The target was the ArnR1-like winged helix-turn-helix domain-containing protein from Methanosphaera.

Target sequence: MQSTEEIEKDILATLFKHGCIGKHHTPIINLCRNLNQYSCKEIKKGIKALRKQKYINLYKTYHGMDVRIVPSKLQEIKKIIALDQ

Starting minibinder sequence: PPGETPEERRRRLREKYGNAINYNISLIQVFLELIAENPGSSELVRKYTRKIRKHLRELRKAIRKLEAVN

The predicted pose of the binder on its target:
Amino acid sequence: MQSTEEIEKDILATLFKHGCIGKHHTPIINLCRNLNQYSCKEIKKGIKALRKQKYINLYKTYHGMDVRIVPSKLQEIKKIIALDQ
Amino acid sequence: PPGETPEERRRRLREKYGNAINYNISLIQVFLELIAENPGSSELVRKYTRKIRKHLRELRKAIRKLEAVN
């Protein structure tokens, strides 16, 4: 099990790589599938932390929750992803 | 995916590879900024240059894949 900070960086990198920025969003379940080294419970906890930090927005649908990167935070997020490498 | 038409597959792959292009360009730009912020550190310059070269290879790969979509 990896740390919550590493989970948060992995979530952001996945969202950025798949273009989920601004008007493009993806269901949380897709993150769980893409990051299968983590449980979906761990992914949801990381999403909650990222929302609290205002890096992502949640978008409620009848089928669940979608997530996306907040565009105004994109430059900061790029640096977060780059420094983790 | 099941039920996907050839046109839907082409659109999906073009979007996938276009996103990969943007991702790798963005990281290259960040590493260039980091080099500029650390002009006196040959160690950091070498480190970030290696990362730039890695993402340039991935960028070229994504471009080739995009060009090959049928």
């Amino acid at each position: 099990m990896q740390s919550t900070e590493e989970i948060e960086k992995d979530i952001l990198a996945t969202l950025f790589k798949h273009g989920c920025i601004g008007k493009h969003h993806t269901p949380i379940i897709n993150l769980c599938r893409n990051l299968n080294q983590y449980s979906c419970k761990e992914i949801k906890k990381g999403i909650k932390a990222l929302r609290k930090q205002k890096y992502i927005n949640l978008y409620k649908t009848y089928h669940g929750m979608d997530v996306r990167i907040v565009p105004s935070k994109l430059q900061e997020i790029k640096k977060i992803i780059a420094l983790d490498q | 995916p099941p039920g996907e038409t050839p046109e839907e597959r082409r659109r999906r792959l073009r979007e996938k590879y276009g996103n990969a292009i943007n991702y790798n360009i963005s990281l290259i730009q960040v590493f260039l900024e980091l080099i500029a912020e650390n002009p006196g550190s040959s160690e950091l310059v070498r480190k970030y240059t290696r990362k730039i070269r890695k993402h340039l290879r991935e960028l070229r790969k994504a471009i080739r894949k995009l060009e090959a979509v049928n």

Every structure and binding outcome described here was computed, and none was measured in an experiment.

Y23G+V30F made predicted binding much weaker than in the starting design. On the binder's first helix, Tyr23 had rested against target Phe16 and Lys17, and Val30 against target Lys78, Lys79 and Ala82. The variant could not be placed reliably. Glycine removed an aromatic surface and phenylalanine may have crowded a small site, so either could have been responsible.

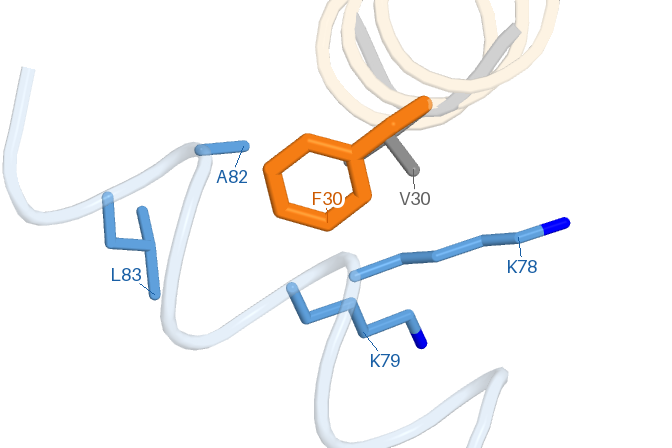
V30F overlaid on the earlier pose, with the old side chain gray, the new one orange, and target Lys78, Lys79, Ala82 and Leu83 blue. Dashes in these pictures mark polar contacts in a single prediction; the description keeps to bonds found in a majority of the models.

L34V+K51F+K54R was predicted to be strongly deleterious. Binder Lys51, on the second helix, had lain against target Gln85, while Leu34 only grazed target Leu83 and Lys54 had no steady partner. No dependable complex emerged. Phenylalanine may have suited the target's polar chain end poorly, and valine favors helices less than leucine does.

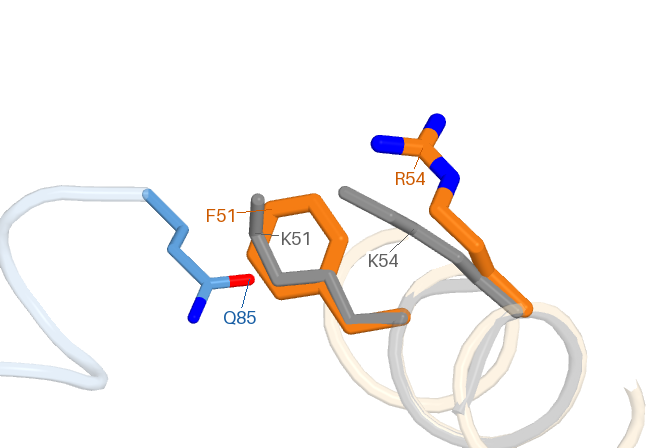
K51F+K54R overlaid on the earlier pose, beside target Gln85.

With Y23W alone, predicted binding was weaker. The binder's tyrosine had covered target Phe16 and Lys17, and with tryptophan the binding mode became uncertain. Being aromatic was apparently not enough, and the larger ring system may have fitted less well.

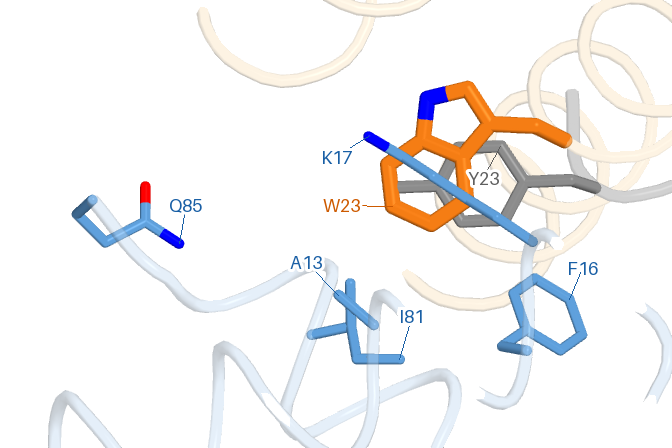
Y23W near target Ala13, Phe16, Lys17 and Ile81.

N19R+H55N was predicted to be deleterious. Binder Asn19 had touched target His18 and hydrogen-bonded to its backbone, whereas His55, on the binder's second helix, had no regular contact. The variant lacked a trustworthy pose, leaving the cause unresolved.

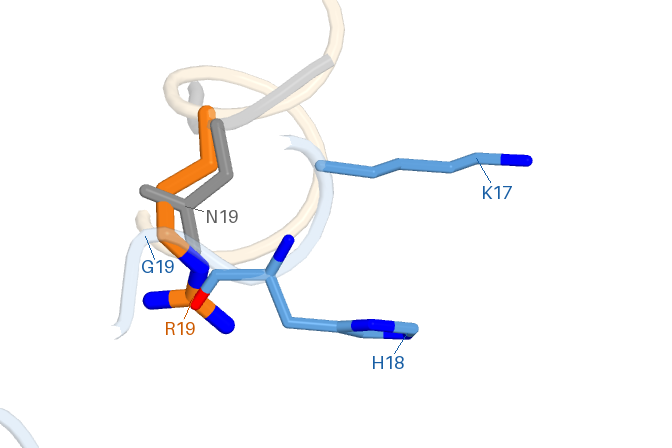
N19R beside target Lys17, His18 and Gly19.

Y23E+L27M gave far weaker predicted binding. Binder Tyr23 had met target Phe16 and Lys17, and Leu27, one turn along, had met target Ile81 and Ala82. The new contacts were uncertain. Glutamate put a charge where a ring had covered nonpolar surface, a plausible cost, though the more flexible methionine may have contributed.

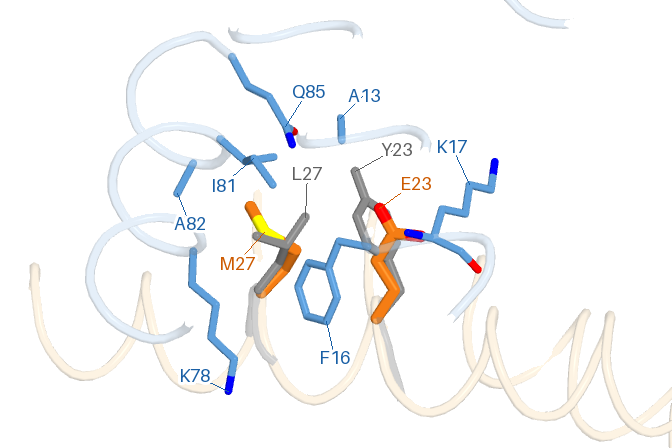
Y23E+L27M overlaid on the earlier pose, with target Phe16, Lys17, Ile81 and Ala82.

S26K by itself was predicted to be strongly deleterious. The binder's small serine had sat against target Phe16 and Lys78, hydrogen-bonding to the latter. The variant had no clear placement, perhaps because lysine was too long for this site and brought two positive charges together.

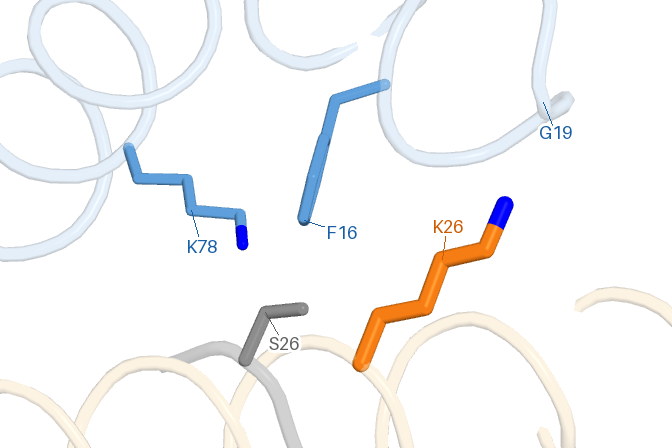
S26K with target Phe16, Gly19 and Lys78.

For L27R+E33Q+K54T, predicted binding was much weaker. Of these binder residues, only Leu27 had been well engaged, with target Ile81 and Ala82; Glu33 skimmed target Lys79 and Lys54 had no lasting contact. A charged arginine on that nonpolar patch was the likeliest problem, although there was no reliable pose to confirm it.

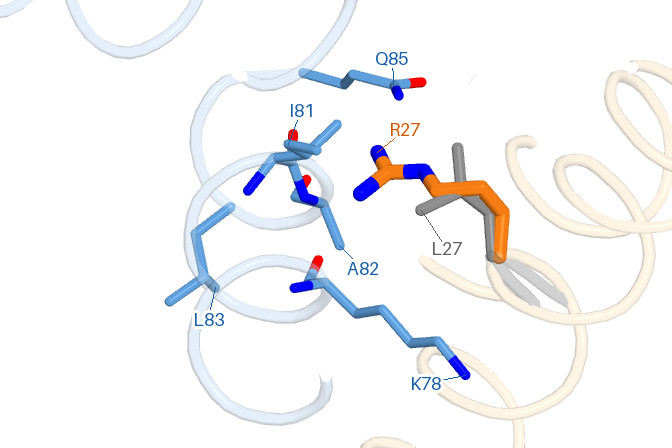
L27R overlaid on the earlier pose, near target Lys78, Ile81 and Ala82.

V30W+K51N left predicted binding far weaker, and the starting design remained the running best. Binder Val30 had fitted against target Lys78, Lys79 and Ala82, and Lys51 had reached target Gln85. The variant found no settled position. Tryptophan may have been too bulky so close to the target helix, or asparagine too short.

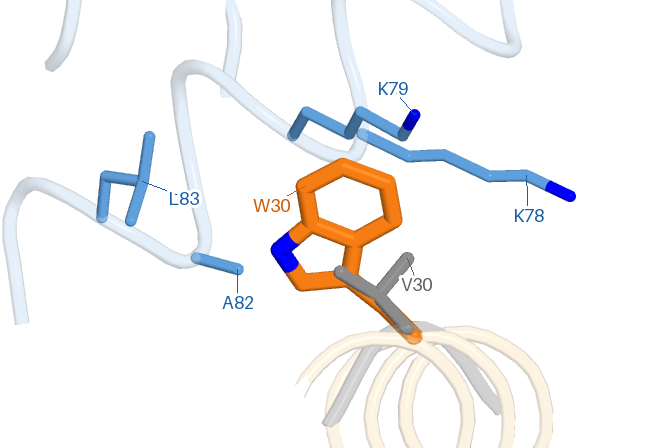
V30W overlaid on the earlier pose, with target Lys78, Lys79, Ala82 and Leu83.

F31L+K61E was predicted to be beneficial and became the running best. Binder Leu31 kept the contact with target Ala82 that phenylalanine had made, and binder Tyr48 gained one with target Leu83. Position 61 had no steady partner before or after. The smaller leucine may have let the helices settle more snugly, but neither substitution was tried alone.

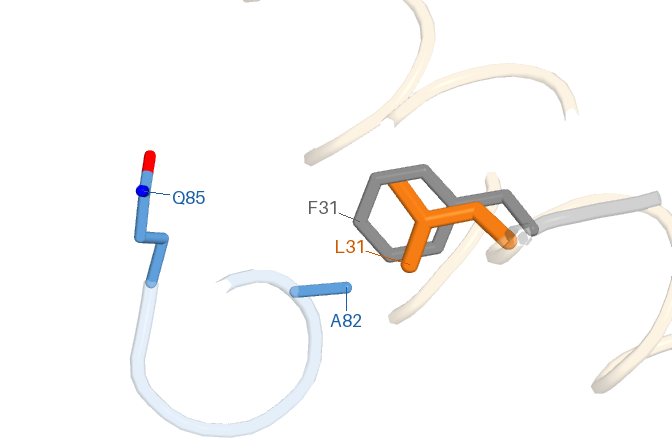
F31L beside target Ala82 and Gln85.

H55T made predicted binding much weaker. In the running best, binder His55 now hydrogen-bonded to target Gln85. Threonine was probably too short to keep that bond and less comfortable in a helix, and the complex could no longer be modelled with confidence.

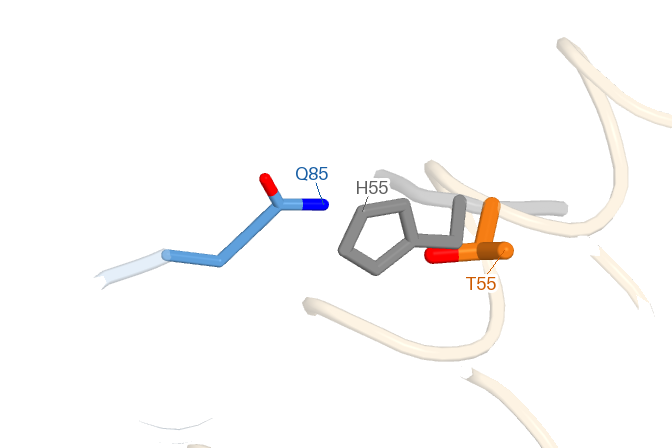
H55T next to target Gln85.

Y23Q+L27F+Y48Q was predicted to be strongly deleterious. It altered binder Tyr23 at target Phe16 and Lys17, Leu27 at target Ile81 and Ala82, and Tyr48 at target Leu83. No convincing pose remained. The polar glutamines may have covered these surfaces poorly, and phenylalanine may have needed more room than leucine.

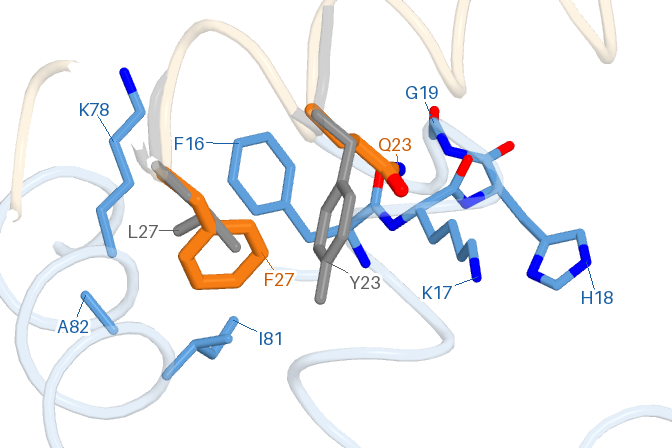
Y23Q+L27F overlaid on the earlier pose, with target Phe16, Lys17, Ile81 and Ala82.

With N19Q+Y23W+K51I, predicted binding was far weaker. Binder Asn19 and Lys51 had hydrogen-bonded to the backbones of target His18 and Gln85, respectively, and Tyr23 had lain on target Phe16 and Lys17. The variant's placement was doubtful. Tryptophan had already fared poorly alone, and an isoleucine side chain could not replace lysine's hydrogen bond, so the costs may have added up.

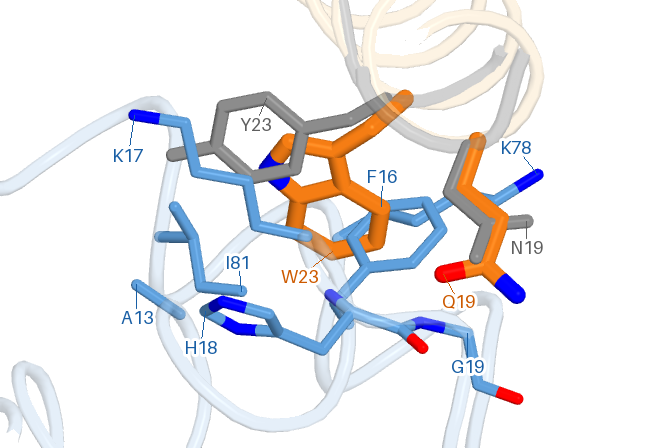
N19Q+Y23W overlaid on the earlier pose, near target Phe16, Lys17 and His18.

L31W+K51L+H55S gave much weaker predicted binding. Binder Leu31 had touched target Ala82, while Lys51 and His55 both hydrogen-bonded to target Gln85. Stripping away those polar partners or forcing a large ring into position 31 could explain why no reliable complex formed in the model.

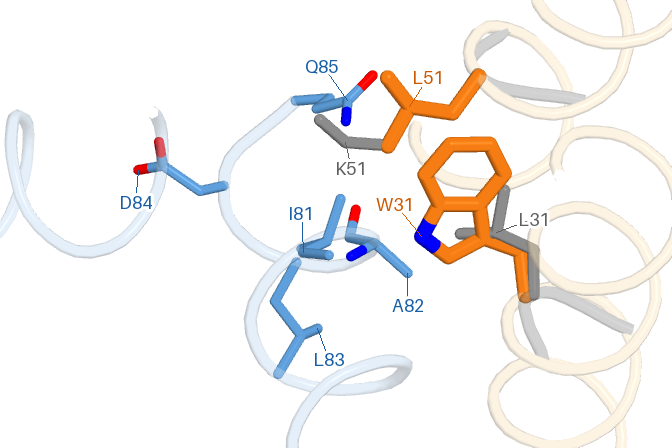
L31W+K51L overlaid on the earlier pose, beside target Ile81 through Gln85.

E15R+N19A+A20Q made predicted binding stronger and was carried forward. Binder Glu15 had lacked a steady partner, but Arg15 hydrogen-bonded to the backbones of target His18 and Gly19, and both leaned on and hydrogen-bonded to target His24. Binder Ala19 still touched target His18 without asparagine's hydrogen bond, and Gln20 grazed target Lys17 as alanine had. Elsewhere, binder Leu27 gained target Phe16, while Tyr48 lost target Leu83. Arginine's reach may have more than repaid the lost bond, though its effect was not isolated.

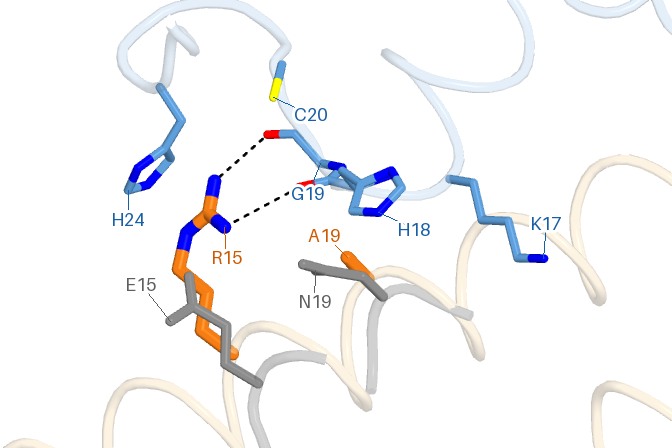
E15R+N19A with target Lys17, His18, Gly19 and His24.

R15S+Y23M+L27V was predicted to be strongly deleterious. Binder Arg15 had bonded to target His18, Gly19 and His24, while Tyr23 and Leu27 together covered target Phe16, Lys17, Ile81 and Ala82. The pose became uncertain. All three replacements were smaller, which probably cost both polar reach and nonpolar packing.

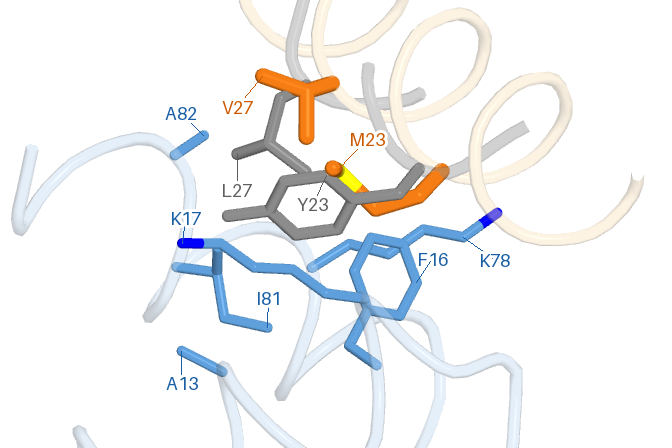
Y23M+L27V near target Phe16, Lys17, Ile81 and Ala82.

N24H was predicted to be beneficial and joined the running best. Binder Asn24 had made no steady contact, and the histidine only brushed target Lys17. Binder Leu27 gained target Lys78, Tyr48 regained target Leu83, and Lys51 moved its hydrogen bond from the backbone of target Ala82 to that of Gln85. The benefit may therefore have been indirect, through a shift in how the binder sat.

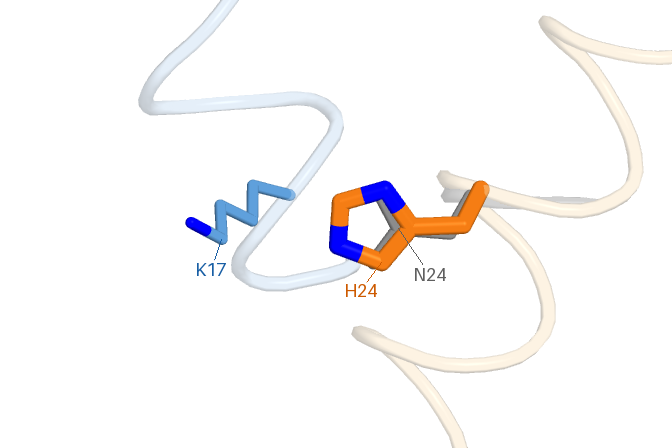
N24H beside target Lys17.

For R15E+G18L+A19R, predicted binding was weaker. Binder Glu15 lost arginine's hydrogen bond and packing with target His24, and position 18 stayed without a regular partner. Where binder Ala19 had by now only skimmed the target, Arg19 lay against target His18 and bonded to its backbone. That gain apparently did not offset the losses, which included binder Lys51's bond to the backbone of target Gln85.

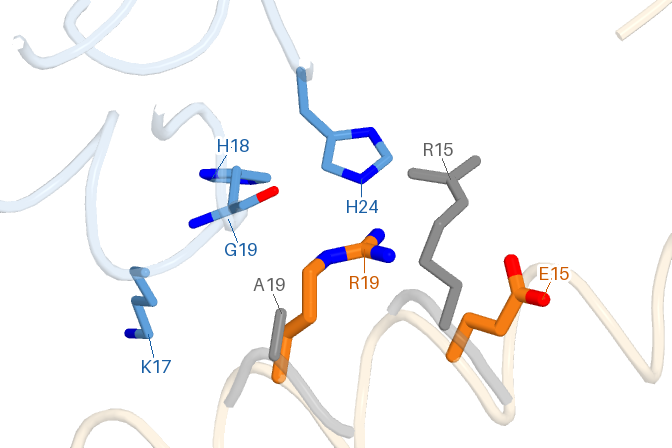
R15E+A19R with target Lys17, His18, Gly19 and His24.

P1N+L34A+E37Q gave stronger predicted binding and was kept. Binder Leu34 had pressed on target Leu83, which alanine hardly reached. Position 1, in a loop, and position 37, on the first helix, had no steady contacts either way. Binder Tyr23 gained target Ala13 and Val30 gained target Leu83, while Leu27 lost target Phe16. Trimming position 34 may have let the helix lie closer, but the three substitutions were not separated.

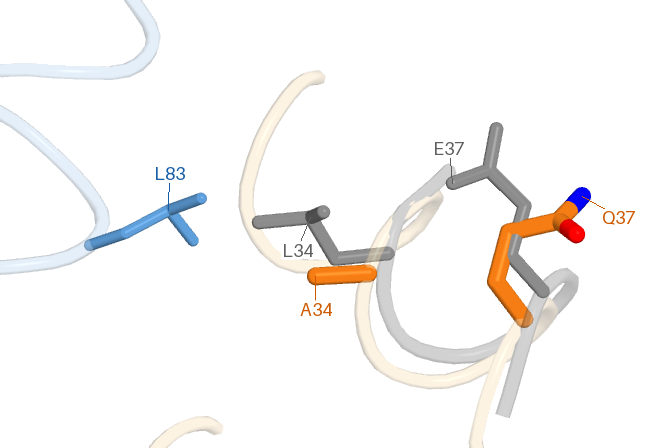
L34A+E37Q near target Leu83.

S26D+L27R+A34R was predicted to be strongly deleterious. Binder Ser26 had met target Phe16 and Lys78, Leu27 had met target Lys78, Ile81 and Ala82, and Ala34 had lightly touched target Leu83. The variant could not be positioned reliably, plausibly because it placed three charges along a closely packed, largely nonpolar face.

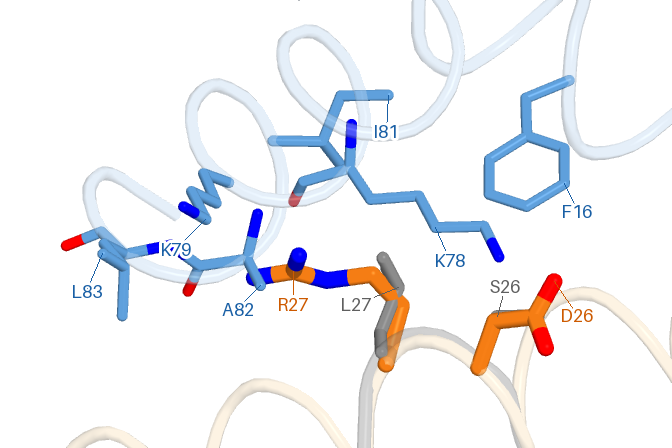
S26D+L27R overlaid on the earlier pose, with target Phe16, Lys78, Ile81 and Ala82.

The best design overall carried P1N+E15R+N19A+A20Q+N24H+F31L+L34A+E37Q+K61E. Its predicted binding was far stronger than that of the starting design, and its interface was modelled with confidence.

Final sequence: NPGETPEERRRRLRRKYGAQINYHISLIQVLLEAIAQNPGSSELVRKYTRKIRKHLRELREAIRKLEAVN

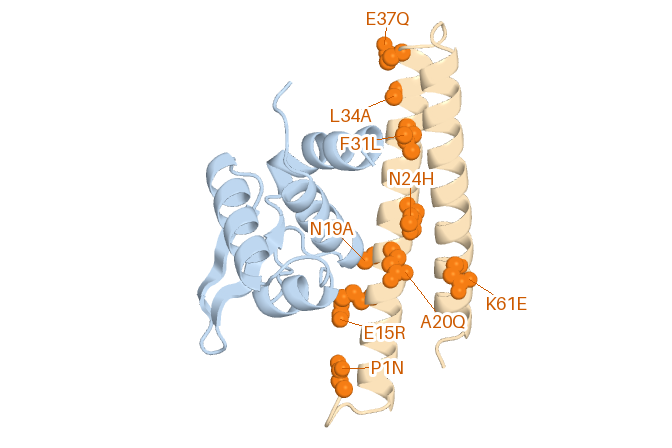
The whole final complex, with the target pale blue, the binder pale orange and the side chains that differ from the start as orange spheres.

The predictions favored a binder whose first helix lay across target Phe16 to His18 and Lys78 to Leu83. Four binder positions formed the core: a tyrosine ring at 23, a small serine at 26, an aliphatic leucine at 27 and a compact valine at 30. Every variant that changed one had weaker predicted binding, although only Y23W and S26K were tried alone. Modest nonpolar side chains, leucine at 31 and alanine at 34, accompanied gains.

Around that core, the favored design set Ala19 against target His18, Gln20 against target Lys17 and Tyr48 against target Leu83. It kept hydrogen-bonding side chains, Lys51 and His55, toward target Gln85, and histidine at binder position 24. Arginine at 15 also belonged to a favored variant, though neither it nor His55 was among the final steady contacts. The predictions argued against large rings at 30 and 31, new charges at 23, 26 and 27, and removing the polar partners of target Gln85.